A nanobody at the surface of ribose-5-phosphate isomerase A

A leucine on a loop of ribose-5-phosphate isomerase A, from a Terrabacteria group organism, lay at the heart of the site studied here, with other hydrophobic side chains and several charged ones nearby. The binder was a nanobody, numbered sequentially along its chain. All structures and all changes in binding were computed, and none was confirmed by experiment.

Target sequence: MELKRVAGEKAAEYIKDGMILGLGTGSTSYHMIKKVGELVQNGMNLKAIATSRSTENLAKELHIPLVEIDEVDRIDLCIDGVDEIDKNFNAIKGGGGALFREKIVANLANEVIWIMDDSKLVDSIGAFPLPIEVLPYGYTQVIKKLETYSLNPKLRRKGDNIYITNNGNYIVDLHIGKPIDIIDVSEKVNGIIGALETGLFINMCKYIIVGTNNGAEVIENKIN

Starting nanobody: QVQLVETGGGLVQAGGSLRLSCVASGGTSRIRRMGWFRQAPGKERDFVAGIVLGWGLIYYQDSVKGRFTISRDNAKNTVYLQMNSLKPEDTAVYYCKANAPESDSSPSEYEVWGRGTLVTVSS

This is the structural model for those sequences.
Amino acid sequence: MELKRVAGEKAAEYIKDGMILGLGTGSTSYHMIKKVGELVQNGMNLKAIATSRSTENLAKELHIPLVEIDEVDRIDLCIDGVDEIDKNFNAIKGGGGALFREKIVANLANEVIWIMDDSKLVDSIGAFPLPIEVLPYGYTQVIKKLETYSLNPKLRRKGDNIYITNNGNYIVDLHIGKPIDIIDVSEKVNGIIGALETGLFINMCKYIIVGTNNGAEVIENKIN
Amino acid sequence: QVQLVETGGGLVQAGGSLRLSCVASGGTSRIRRMGWFRQAPGKERDFVAGIVLGWGLIYYQDSVKGRFTISRDNAKNTVYLQMNSLKPEDTAVYYCKANAPESDSSPSEYEVWGRGTLVTVSS
């Protein structure tokens, strides 16, 4: 908790007056969003786009000015969390169910910062299940196809009910459990009608900010 | 399960050096992070130094920067703490900690601690 707070608050230092922000989802993003609320209360001029209903609700509580993604010409900075990240800055996201909106926002942003505690830094991504957002119509057929690829698909549930994303879709988690062959998995999943988007966020960030026991460490992405 | 054994503690004069070793065994290829903590008499256990093994990210408590160096021998799953310019306030029991996933397919982690090694710095 302390490590997530340290990362989130450090990321808020990159916010400048007049920006349109993409606000991430999840427990690390929570701390960043709390700090954005303080900046607004202290007079900073900014607008924000939420990546989820939960982020939208928190931003409203903190009086952060929200706009819709279809109403803007740009996103200056996206700040969001990850579930795993490797040394090539390839990340898994979507453990919180918001991967599709998170990817849309991150893809449109001029700069992306991933925030995390140091438990998210791995040698190879793949131990964390890879979420796939799936259209409910025909979802059992998508699962069957993923099984033929030996990707160990499991339908995400919330209690006894099927988990439903903010877009009205389902999530199938791929319990690969070993280093992901990013090209191979992407080609297989992209070839499945009804599989809408994956939790693979490939080399999208400019910086990562890692909460450690000795404060925040900022690491610039110099790959490519 | 991962097990940790610290060695290298002892009595040393102020200004001296010690090298602590922490040898990990039992499923060690899965260890993601290792670090050193210390507990002085009557105080809580405090962070000293840490390393994220795959990334090689290293970080130190401010009071030991420039004096202590953490390093790793990947082949032996051993983490070292080289302690130079030791001061009486460095006197503590030094503990090794490791974080590892619960299984190859689990994002959940567990932590494990060594039994500790006493370092006494006399003035």

In the starting model, binder Trp55 in CDR2 lay against that leucine, Leu121, and against target Ile85, Asp86, Lys87, Phe89, Val122, Ile208 and Ile219, with a hydrogen bond to the Val122 backbone. Binder Arg32 and Arg33 in CDR1 formed salt bridges with target Glu84 and Asp118, respectively. Every mutation below was made in the nanobody and compared with the reference, the best design up to that point.

Leu57Val, in CDR2, was predicted to diminish binding. The leucine had only grazed target Leu121, while the valine rested on target Ile219, and binder Tyr59 lost touch with target Asn213. These small shifts did not clearly explain the result.

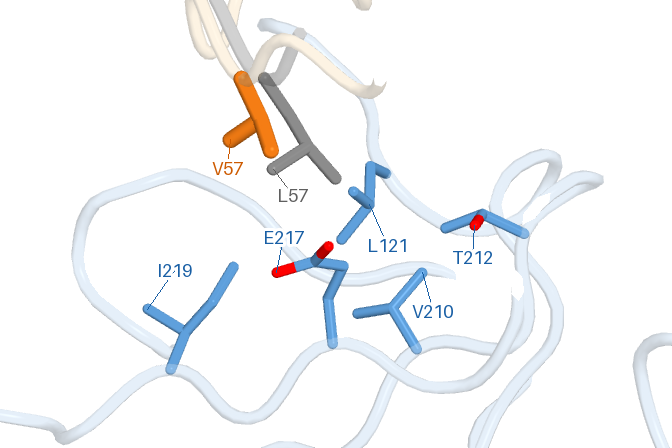
Leu57Val beside target Leu121 and Ile219, with the old side chain in gray, the new one in orange and target residues in blue. Each close-up shows one of several predicted models, with close polar atoms joined by dashes; the text follows the consensus of the predictions, so the two can differ.

Trp55Tyr/Ser105Asp was predicted to be strongly deleterious. Tyrosine still reached target Asp86, Lys87 and Leu121, but gave up Ile85, Phe89, Ile208, Ile219 and both interactions with Val122. Binder residue 105, in CDR3, remained peripheral. The likelier cause was that a single ring could not cover the hydrophobic patch spanned by the indole, although the mutations were not separated.

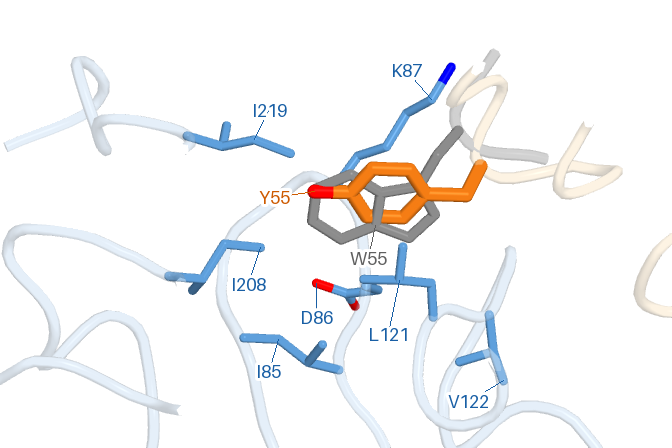
Trp55Tyr with target Ile85, Leu121, Val122, Ile208 and Ile219.

Trp55Arg/Ser106Arg was predicted to diminish binding sharply. The complex could not be modelled reliably, so the new contacts were unknown. Binder Ser106 in CDR3 had merely brushed target Ala127, and suspicion therefore fell on replacing the indole with a flexible, charged chain near target Lys87.

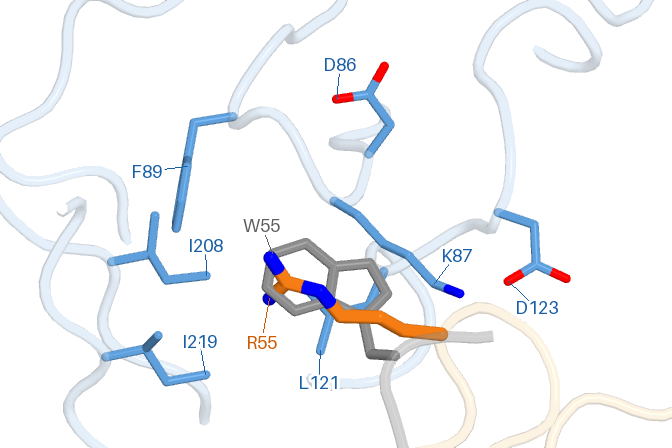
Trp55Arg with target Asp86, Lys87, Phe89 and Leu121.

For Arg33Met/Ser105Asn, the predicted effect was deleterious. Methionine could not keep the salt bridge to target Asp118 and also left Ser119, while binder Trp55 slipped off target Ile219. New contacts, including binder Asn105 against target Pro129, evidently did not compensate. The lost charge pair was a plausible cause, though it was not tested alone.

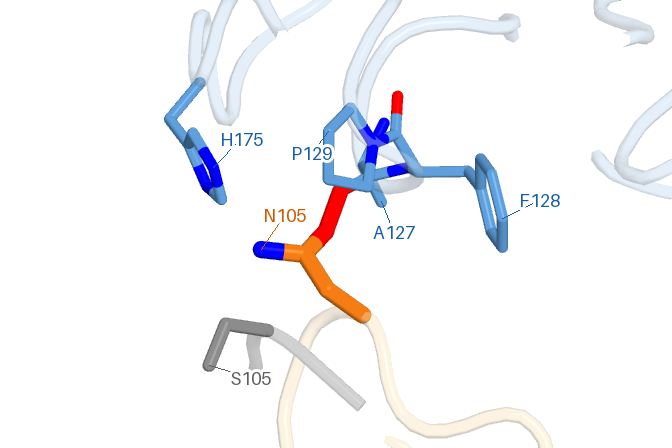
Ser105Asn near target Phe128 and Pro129, with the old binder superimposed on the new pose.

Val52Phe/Glu109Tyr was predicted to be highly deleterious. Binder Val52 in CDR2 had sat against target Leu121, and Glu109 in CDR3 had skimmed target Ser119. No dependable binding geometry emerged for the mutant. An aromatic ring may have been too large for the valine's place, but the tyrosine could also have contributed.

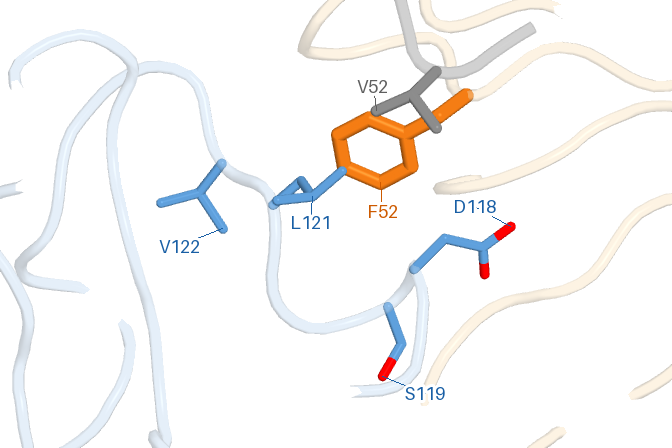
Val52Phe with target Asp118, Ser119, Leu121 and Val122.

On its own, Val52Gln was predicted to diminish binding. Glutamine stayed against target Leu121 and added hydrogen bonds to the backbones of that residue and Asp118. However, binder Tyr59 lost its hydrogen bond to Asp118, and binder Arg33 drew away from target Ser119. Taken with the phenylalanine mutant, this suggested that a compact side chain suited position 52, where a longer one disturbed its neighbours.

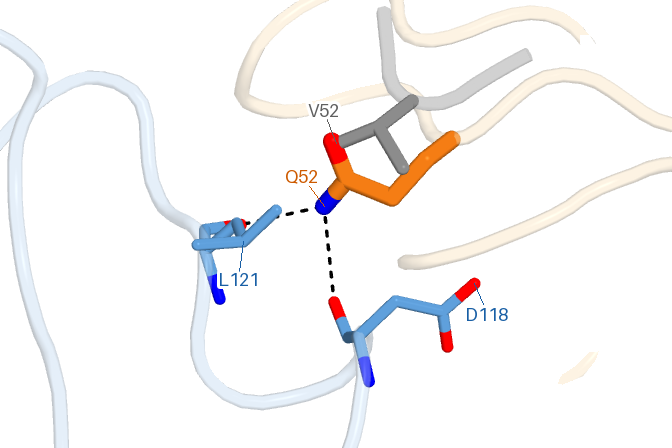
Val52Gln with target Asp118 and Leu121.

Arg32Glu/Met34Val, both in CDR1, was predicted to boost binding and became the reference. The charge reversal traded a salt bridge with target Glu84, and contact with Val122, for a salt bridge with target Lys178. Binder Asp104 in CDR3 now also lay against Lys178, joined to it by a hydrogen bond between their backbones. This double hold on the lysine offered a reasonable explanation. Residue 34 made no lasting target contact in either form, but an indirect effect remained possible.

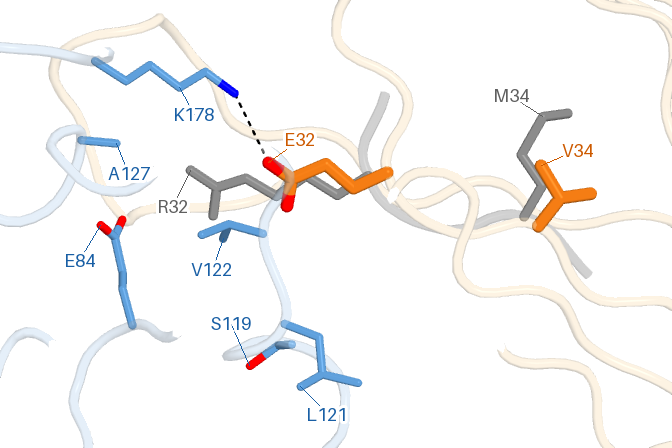
Arg32Glu/Met34Val with target Glu84, Val122 and Lys178.

Asp104Trp was predicted to diminish binding greatly. The tryptophan settled on target Gly177, and both interactions of residue 104 with Lys178 vanished, as did the hydrogen bond from the binder Gly54 backbone to target Asp123. A backbone bond requires no particular side chain, but the bulky ring probably displaced the loop that presented it.

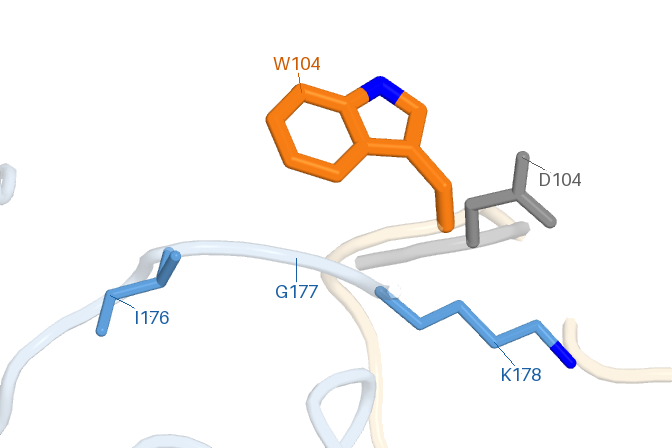
Asp104Trp with target Gly177 and Lys178.

With Tyr59Arg, in CDR2, the predicted effect was strongly deleterious. Arginine kept the contact with target Thr212 and exchanged the hydrogen bond to Asp118 for a salt bridge with Glu217 and a hydrogen bond to the Asn214 backbone. Binder Leu57 shifted from target Ile219 to Glu217. The contacts alone did not account for so large a loss, though the cost of stripping water from a charged group may have outweighed its new bonds.

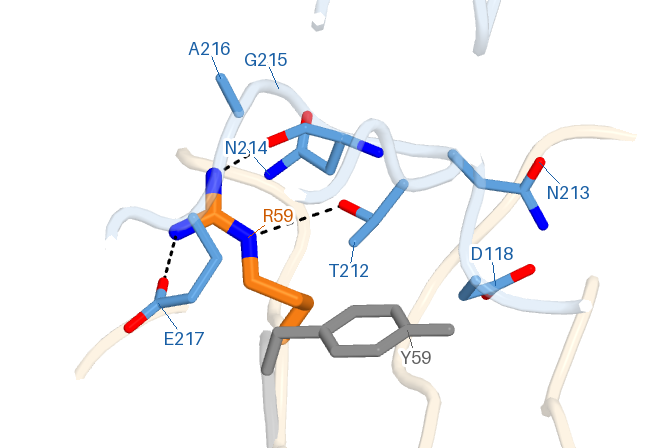
Tyr59Arg with target Asp118, Thr212, Asn214 and Glu217.

Gly54Ser, in CDR2, was predicted to be beneficial and was carried forward. The serine rested against target Asp123, and the backbone hydrogen bond at this position moved from Asp123 to target Lys87. In the framework, binder Asp62 gained a hydrogen bond to target Asn214, while binder Leu57 left target Ile219. A small side chain may have added useful surface and steadied the turn next to Trp55.

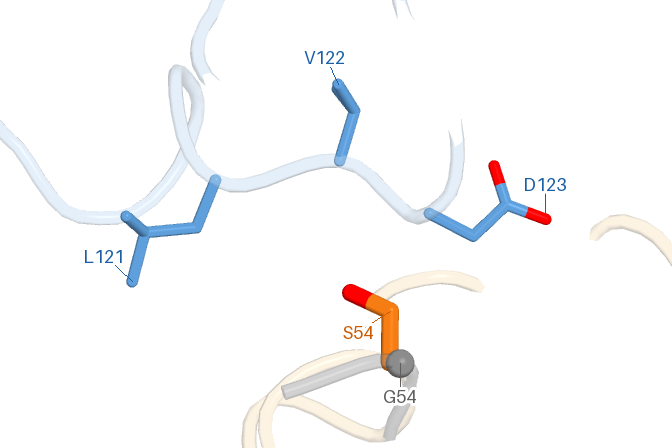
Gly54Ser with target Leu121, Val122 and Asp123.

The CDR3 mutant Ser105Gly/Pro107Ala was predicted to diminish binding. Alanine preserved the proline's contact with target Phe128 and added Ala127, and residue 105 stayed marginal, but binder Asp104 released target Lys178. Both mutations give a backbone more freedom, so a looser loop was a likely reason.

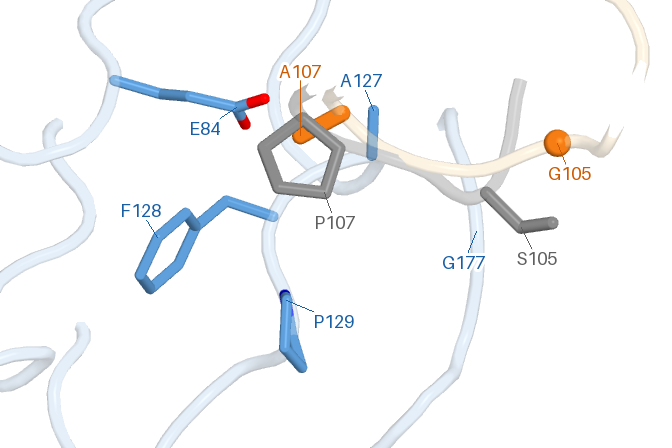
Ser105Gly/Pro107Ala with target Ala127, Phe128 and Pro129.

Pro107Leu was predicted to be deleterious. Leucine also lay on target Phe128, yet Lys178 lost its salt bridge with binder Glu32 and its backbone bond with binder Asp104. The hydrogen bond from binder Asp62 to target Asn214 went too. Since both replacements kept the Phe128 contact, the proline's value seemed to lie in shaping CDR3.

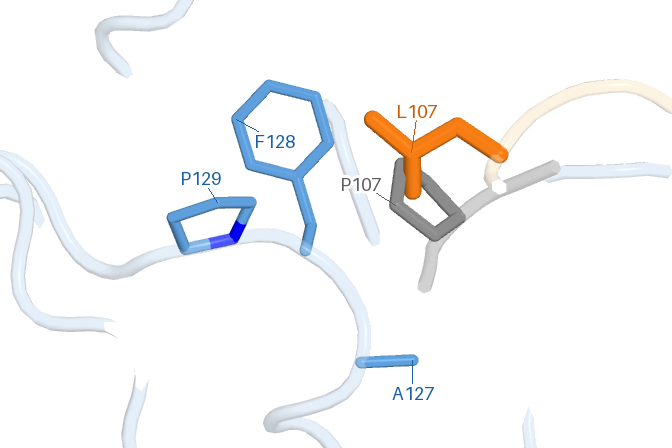
Pro107Leu with target Ala127, Phe128 and Pro129.

Ser106Ile was predicted to diminish binding. Like the serine, isoleucine made only glancing contact with target Ala127, and binder Pro107 gained contact with the same residue. No interaction was lost that could explain the outcome, though the larger hydrophobic group apparently found little to cover.

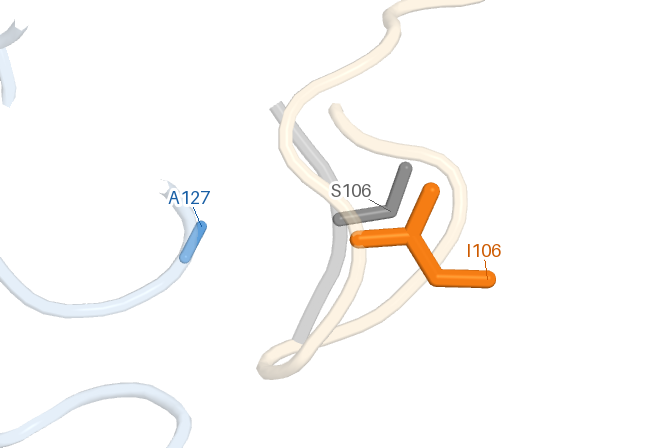
Ser106Ile with target Ala127.

Tyr59Ile/Glu102Leu was predicted to boost binding and replaced the reference. Isoleucine gave up the hydrogen bond to target Asp118 and the contact with Asn213, fitting instead against Thr212, Asn214 and Glu217. Arginine had lost the same bond, so that bond appeared dispensable, and a compact nonpolar group may have suited this surface better than a long charged one. Binder residue 102 in CDR3 had no persistent target contact before or after, but its share of the gain was unresolved.

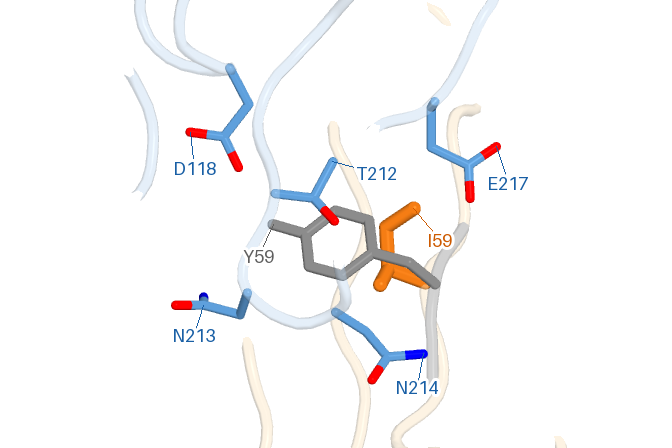
Tyr59Ile with target Asp118, Thr212, Asn214 and Glu217.

Asp104Asn/Ser106Asn was predicted to be neutral and was not retained. Binder Asn104 kept both the backbone bond and the contact with target Lys178, while Asn106 stayed at the fringe of target Ala127. Beside the tryptophan result, this suggested that size and backbone placement mattered more than charge at position 104.

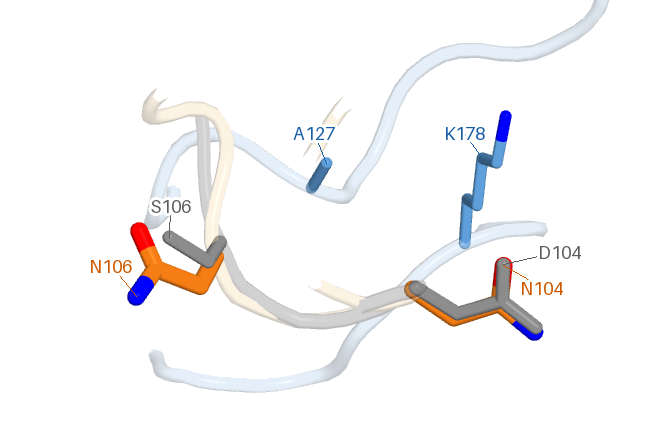
Asp104Asn/Ser106Asn with target Ala127 and Lys178.

The best design overall carried Arg32Glu/Met34Val/Gly54Ser/Tyr59Ile/Glu102Leu. It was predicted to bind far better than the starting nanobody, and its interface was modelled with confidence, although binder Glu32 lay close to the like charge of target Asp123.

Final nanobody: QVQLVETGGGLVQAGGSLRLSCVASGGTSRIERVGWFRQAPGKERDFVAGIVLSWGLIIYQDSVKGRFTISRDNAKNTVYLQMNSLKPEDTAVYYCKANAPLSDSSPSEYEVWGRGTLVTVSS

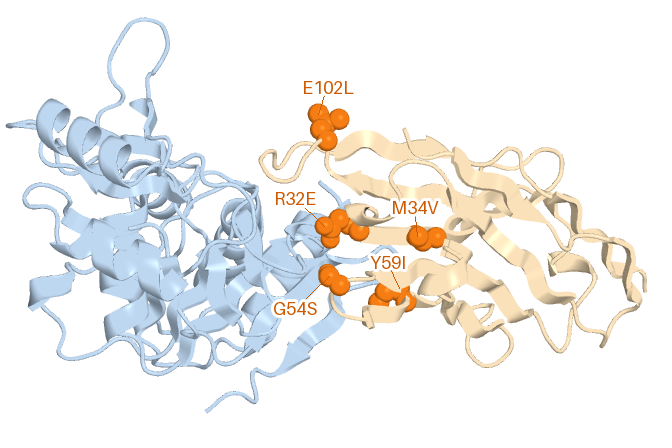
The final complex, with the target in pale blue, the binder in pale orange and side chains that differ from the start as orange spheres.

For this target, the predictions favored tryptophan at binder position 55 over the hydrophobic patch around target Phe89, Leu121 and Ile208, supported by a compact Val52, a small Ser54 and Leu57. They favored complementary charges in CDR1, with binder Arg33 facing target Asp118 and binder Glu32 facing target Lys178, and isoleucine at 59 against target Thr212 and Glu217, although each of these three was judged alongside a second mutation. In CDR3, they favored aspartate or asparagine at 104, whose backbone could pair with Lys178, and proline at 107 against target Phe128. They disfavored replacing the tryptophan or proline, enlarging positions 52 or 104, and placing arginine at 59 or isoleucine at 106. Added hydrogen bonds and salt bridges were not in themselves enough to improve predicted binding.